The target was 1,4-dihydroxy-2-naphthoyl-CoA hydrolase, or possibly one domain of it, from an unclassified source. Its site combined an exposed β-strand edge with a neighbouring helix and loops rich in aromatic residues.

Target sequence: MSTPVHRATRQVRFQHCDPAGIVFYPRYFELLEEIVTTWLASLTDAGSEAALLAARGEAPRIERLECRFSRPSLLGEHIDYTLEVRDVDAARVTLDYRIQHGTEERVAGTIVLRWYRFAPRPEAAALPPTLRTRLGPPAQRT

The starting design was a 67-residue minibinder: MKFFFSSDDGVSAEIVIEREGENYWSAKIEVPRPNFNPIDVLYLGSFILQELFRNGKEVDIELIVKD

In silico complex, binder last:
Amino acid sequence: MSTPVHRATRQVRFQHCDPAGIVFYPRYFELLEEIVTTWLASLTDAGSEAALLAARGEAPRIERLECRFSRPSLLGEHIDYTLEVRDVDAARVTLDYRIQHGTEERVAGTIVLRWYRFAPRPEAAALPPTLRTRLGPPAQRT
Amino acid sequence: MKFFFSSDDGVSAEIVIEREGENYWSAKIEVPRPNFNPIDVLYLGSFILQELFRNGKEVDIELIVKD
């Protein structure tokens, strides 16, 4: 029984940094949102964020974000995002995430995403069944 | 310390930044609208939080979107 894990790497670029050459911290979370929403959408029948919006008018929205900062990340470094599913229910995905440079932890925390449908107006929606199945534990005996 | 921010469309956010220990700080950010992009709210108070982070302080941030 394994928990789904997703990894993505980004290079710290000039636009991510403050004048001292360290990552301006909201940039970590812009990248986190991109990585998470791309991954979750890829696990739906639609296969991408664009297709998910076109086909279903849906997207995940951040409901809660917790983070702990350890050390700054510098211009030019590669930072590795690791996302691990902590919990999935009828409407939400809870992921633990880490952001590392090599073995050094830079940021860690938890992100909770709630599924939304935007037409005719934004409202909470159920997680797509395919997504829930792919992120949840395998069916099993107790 | 507490900050209140409002946008032209009536969205407001509250950020509470507190020292919890000698080198430990916390920030709690509440966003009252679920259709607002909460990442944009992280820019509120960001200069204070970035300075704490730059100086090696432990900083825990909690952001919650409320209905």

The binder laid its first helix against the target's Phe24, Tyr25, Pro26 and Phe29, and paired its fourth strand with the target strand running from Glu63 to Phe69. All structures and outcomes described here were computed, and none came from an assay. Each mutation was made in the best design so far, called the incumbent, and judged against it.

Trial 1, Leu49Lys, made the predicted hold on the target far looser. Leucine in this helix position had rested against the target's Tyr25, whereas the lysine variant could not be placed reliably. Burying a charge beside an aromatic ring probably cost too much in lost solvation.

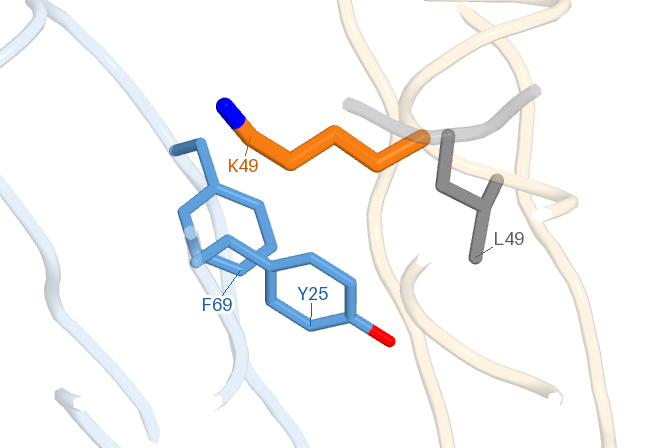
Leu49Lys is shown near target Tyr25 and Phe69, with the old side chain gray, the new one orange and target residues blue. Here and below, any dashes link polar atoms that lie close in one sampled model; the text follows the consensus of the predictions, so the two can differ.

Trial 2, Leu63Phe, brought a steep decline in predicted affinity. The backbone of Leu63, in the binder's fourth strand, had hydrogen-bonded to target Leu65, and the variant had no dependable binding geometry. Phenylalanine is also hydrophobic, so its bulk or shape was the likelier difficulty.

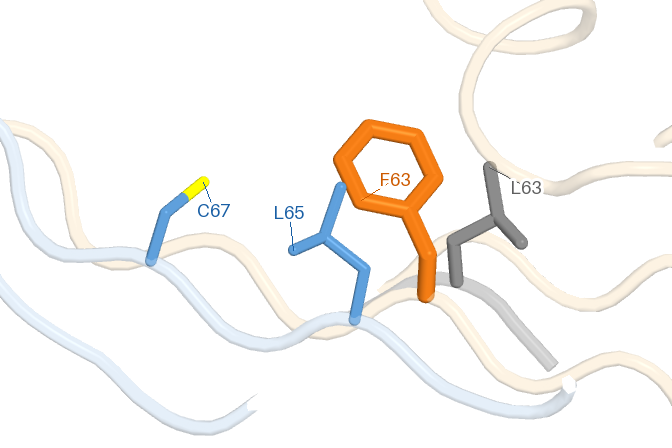
Leu63Phe is shown beside target Leu65 and Cys67.

In trial 3, the effect of Leu63Gln on modelled binding was a large reduction. Again no trustworthy arrangement replaced the pairing with target Leu65. Glutamine is near leucine in size but polar, suggesting that this strand position needed a nonpolar side chain even though its contact ran through the backbone.

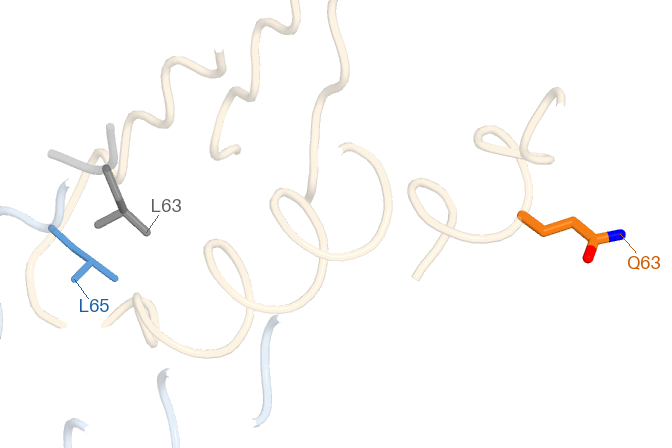
Leu63Gln is shown by target Leu65, with the variant laid onto the earlier design's pose.

In trial 4, predicted binding under Phe53Ile improved. From the binder helix, phenylalanine had touched target Phe69, Arg71 and Pro72. Isoleucine instead sat against target Tyr25 and Phe69, and binder Val59 also gained contact with that phenylalanine. The smaller, branched side chain may have let these groups nest more closely. This variant became the incumbent.

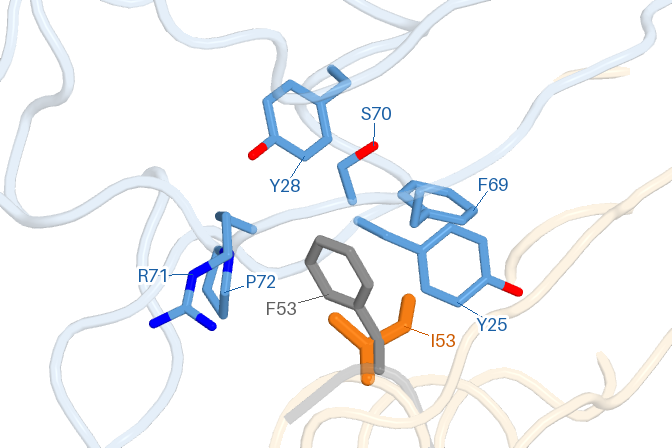
Phe53Ile is shown among target Tyr25, Phe69, Arg71 and Pro72.

Trial 5, Glu62Lys, retained about the same predicted affinity and was not kept. On the binder strand, glutamate had formed a salt bridge with target Arg64 while lying near the negative target Glu66. Lysine lay against Glu66 instead. Losing an attraction and a repulsion together may have evened out.

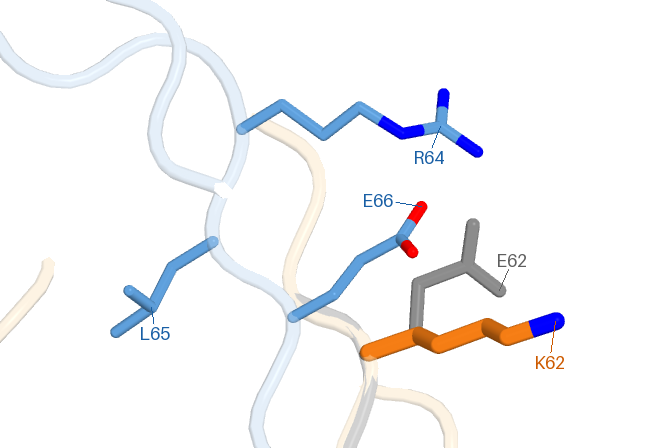
Glu62Lys is shown opposite target Arg64, Leu65 and Glu66.

Trial 6, Tyr43Phe, left the modelled hold neither firmer nor looser. Removing the hydroxyl from this helix residue erased hydrogen bonds to target Arg27 and Glu30, but the ring touched both, along with target Phe24 and Pro26. Binder Phe36 and Asp60 also lost contacts. The ring apparently mattered more than its hydroxyl, and tyrosine stayed.

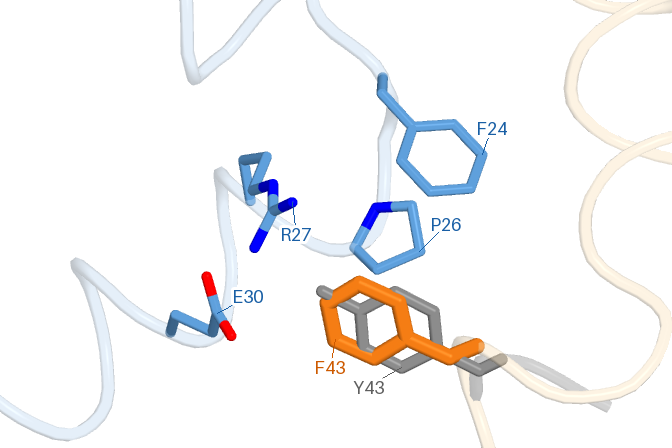
Tyr43Phe is shown with target Phe24, Pro26, Arg27 and Glu30.

Trial 7, Gly45Ala, gave an improvement in predicted affinity. Glycine had made no lasting target contact, and alanine only grazed target Tyr25, while binder Phe36 lost its backbone hydrogen bond to target Arg61. These contacts hardly explain the gain. Alanine favors helices more than glycine does, so it may have steadied the binding helix. The mutation joined Phe53Ile in the incumbent.

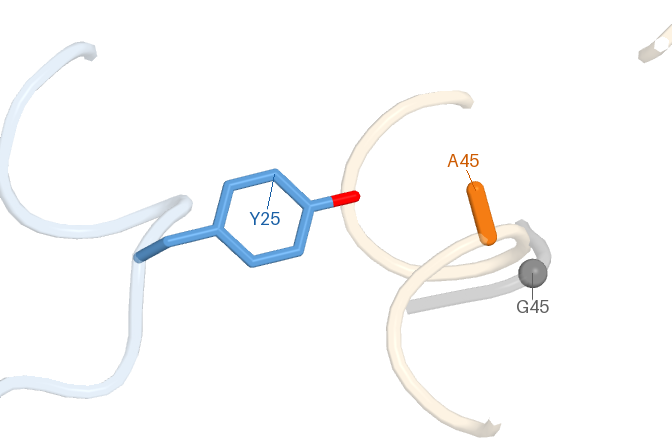
Gly45Ala is shown near target Tyr25.

In trial 8, the effect of Asn35Pro on computed binding was a reduction. This loop position had lacked a stable partner, and with proline its backbone hydrogen-bonded to target Arg61. Binder Arg33 and Asn37 gained hydrogen bonds to target Tyr116 and Glu33, respectively, while binder Ile39 lost contact with target Glu30. Proline's rigidity may have strained the loop enough to outweigh the added bonds.

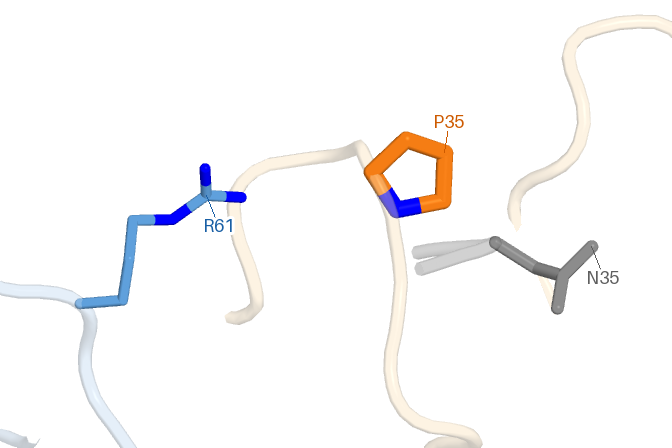
Asn35Pro is shown by target Arg61, with the old binder laid onto the new pose.

In trial 9, predicted binding under Val65Arg was severely impaired. Valine, late in the binder strand, had touched target Glu63 and paired with its backbone. Arginine kept both contacts and added hydrogen bonds to target Tyr116 and the backbone of target Ile62. The contacts do not account for the loss, though confining a long, charged side chain could have been expensive.

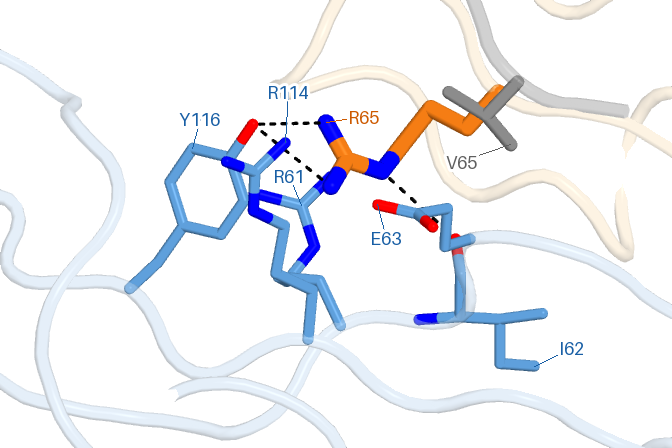
Val65Arg is shown with target Ile62, Glu63, Arg114 and Tyr116.

Trial 10, Arg54Glu, roughly retained the incumbent's predicted affinity and was not adopted. A salt bridge from the binder helix to target Asp18 became a pair of nearby negative charges, while contact with target Ile22 persisted. That tolerance suggested the bridge contributed little, perhaps because water screened it.

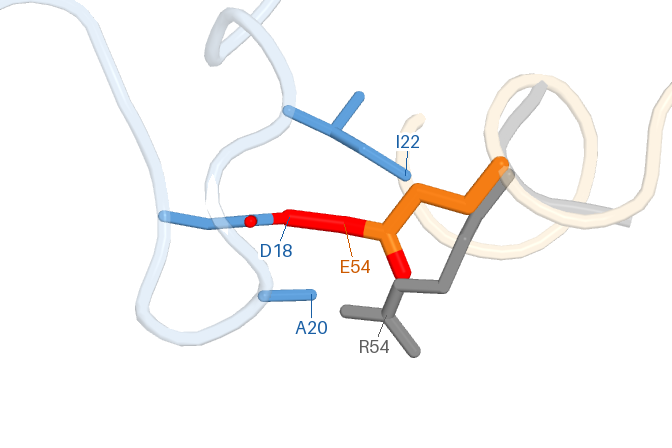
Arg54Glu is shown beside target Asp18, Ala20 and Ile22.

Trial 11, Ile61Ser, made the computed hold much looser. From the binder strand, isoleucine had nestled against target Tyr25, Cys67 and Phe69 and paired with the Cys67 backbone. Serine kept no steady contact, and the binder shifted so that its Trp25 and Ala27 paired with the target strand. Binder Leu42 and Ser46 also lost contacts. The isoleucine had probably anchored the whole arrangement.

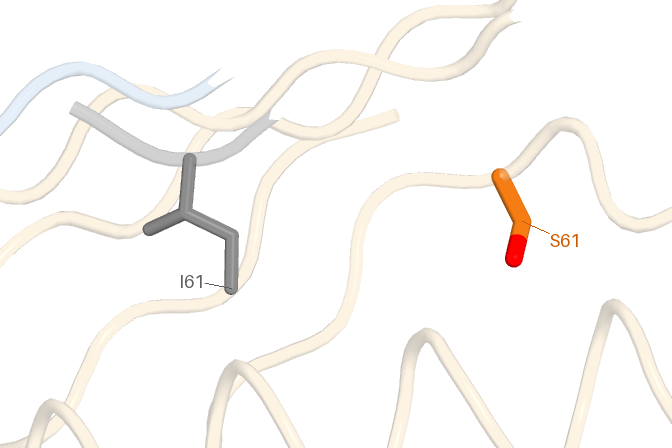
Ile61Ser is shown with the old binder laid onto the new pose and no target residue near enough to draw.

Trial 12, Ser46Asn, brought a decline in predicted affinity. Both side chains met target Phe24 and Tyr25 from the binder helix, but in the variant binder Tyr43 lost contact with Phe24. The larger amide may have crowded a closely fitting spot.

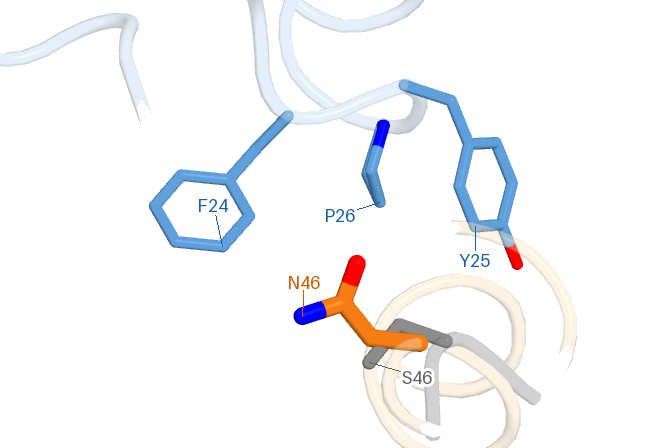
Ser46Asn is shown against target Phe24, Tyr25 and Pro26.

In trial 13, the effect of Leu63Ile on modelled binding was a reduction. The backbone bond to target Leu65 gave way to a glancing touch, and binder Val65 lost its pairing with target Glu63, although binder Pro38 and Gln50 gained contacts. Branching closer to the backbone apparently disturbed the strand pairing, even at equal size.

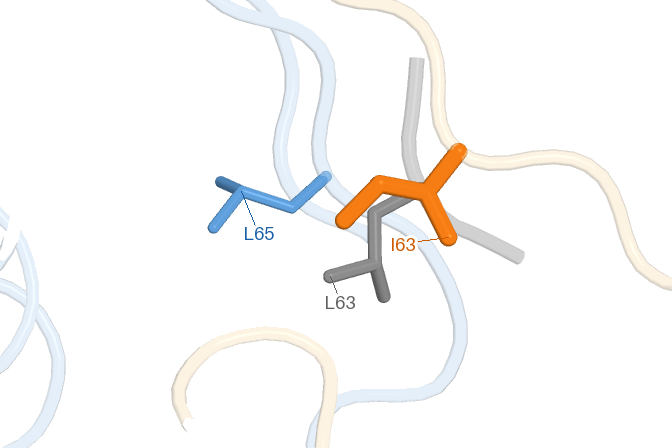
Leu63Ile is shown next to target Leu65.

In trial 14, predicted binding under Asp67Glu was preserved. The binder's terminal aspartate had had no regular partner. The longer glutamate hydrogen-bonded to target Tyr116 but also approached the like charge of target Glu63. These effects may have cancelled, and aspartate remained.

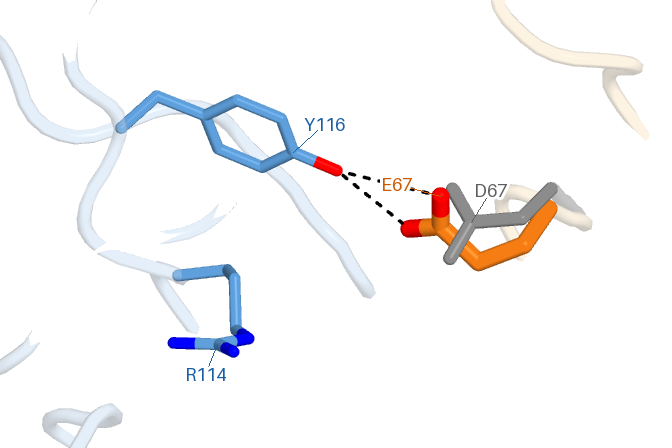
Asp67Glu is shown near target Arg114 and Tyr116.

Trial 15, Ile61Tyr, greatly diminished predicted affinity. Tyrosine kept the backbone pairing with target Cys67 and still touched that residue and target Phe69, but lost isoleucine's contact with target Tyr25. Together with the serine result, this suggested a pocket suited to a compact aliphatic group.

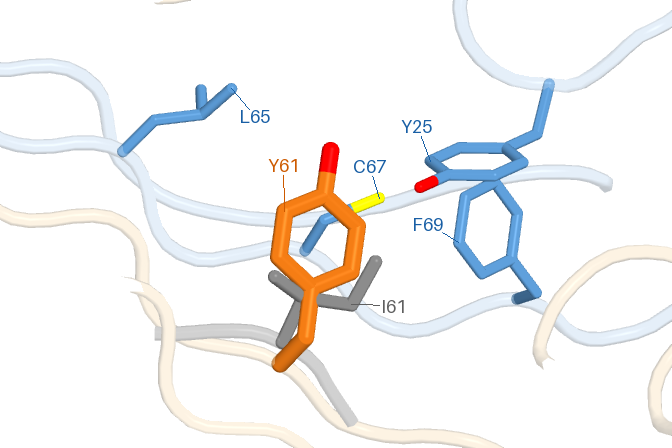
Ile61Tyr is shown among target Tyr25, Leu65, Cys67 and Phe69.

Trial 16, Arg33Glu, loosened the predicted hold. Arginine in this binder loop had leaned on target Tyr116, whereas glutamate found no lasting contact. An aromatic face generally suits a positive guanidinium better than a carboxylate, which may explain the difference.

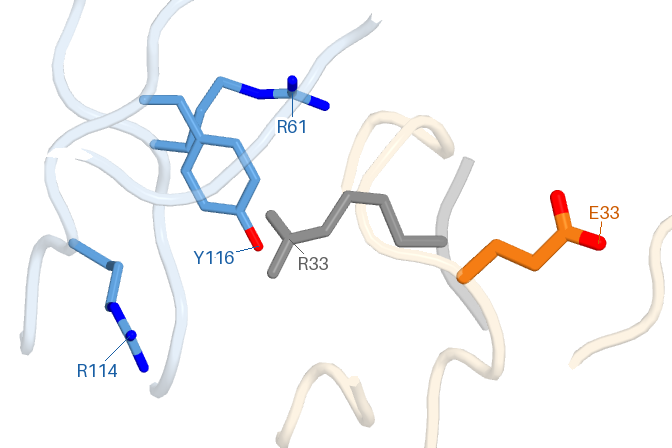
Arg33Glu is shown with target Arg61, Arg114 and Tyr116.

Trial 17, Leu63Ser, brought a sharp decline in computed affinity. Where leucine had paired with target Leu65, the serine variant yielded no reliable complex. A small polar side chain probably could not supply the packing that held this strand in place.

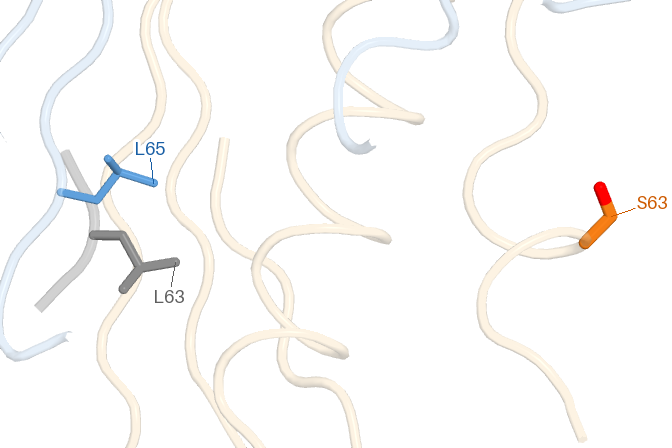
Leu63Ser is shown by target Leu65, with the variant superimposed on the earlier design's pose.

In trial 18, the effect of Ala45Leu on predicted binding was a reduction. Like alanine, leucine only brushed target Tyr25, so the contacts offer no explanation. Both residues favor helices, leaving excess bulk as a plausible cause.

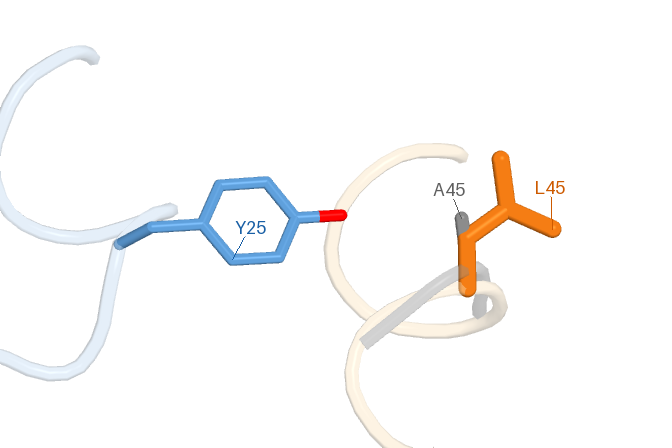
Ala45Leu is shown beside target Tyr25.

In trial 19, modelled binding under Ala45Asn was impaired. The faint contact with target Tyr25 disappeared. Asparagine is larger than alanine and a poorer helix former, consistent with this position preferring a small residue that supports the helix.

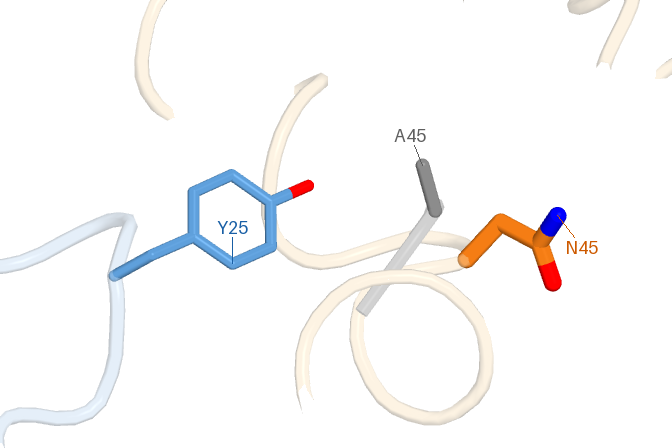
Ala45Asn is shown near target Tyr25.

The best design overall was Gly45Ala/Phe53Ile, with a confidently modelled interface and predicted binding far better than that of the starting design.

Final sequence: MKFFFSSDDGVSAEIVIEREGENYWSAKIEVPRPNFNPIDVLYLASFILQELIRNGKEVDIELIVKD

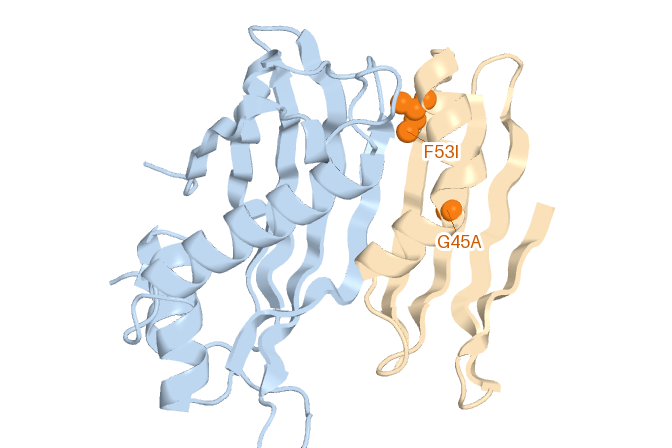
The final complex is shown with the target pale blue, the binder pale orange and the side chains changed by Gly45Ala/Phe53Ile as orange spheres.

The predictions favored a binder that paired a strand with the target's edge and gathered aliphatic side chains around target Tyr25 and Phe69. Binder Val59, Ile61, Leu63 and Val65 supplied the backbone pairing. Position 61 preferred isoleucine to a small polar or large aromatic residue, and position 63 preferred leucine to every replacement tried, including its isomer. On the binder helix, the favored set was hydrophobic Leu49, branched Ile53, and small Ala45 and Ser46, with either aromatic ring tried at position 43. Binder Ile39, Leu42 and Gln50 also lined the interface but were not tested.

Charge reversals at binder positions 54 and 62 made little predicted difference, whereas position 33 favored arginine over glutamate. The changes to avoid were positive charge at binder positions 49 and 65, polar residues at 61 and 63, extra bulk at 45 and 46, and proline at 35. Added hydrogen bonds did not by themselves improve predicted binding, which appeared to depend more on closely fitted nonpolar side chains.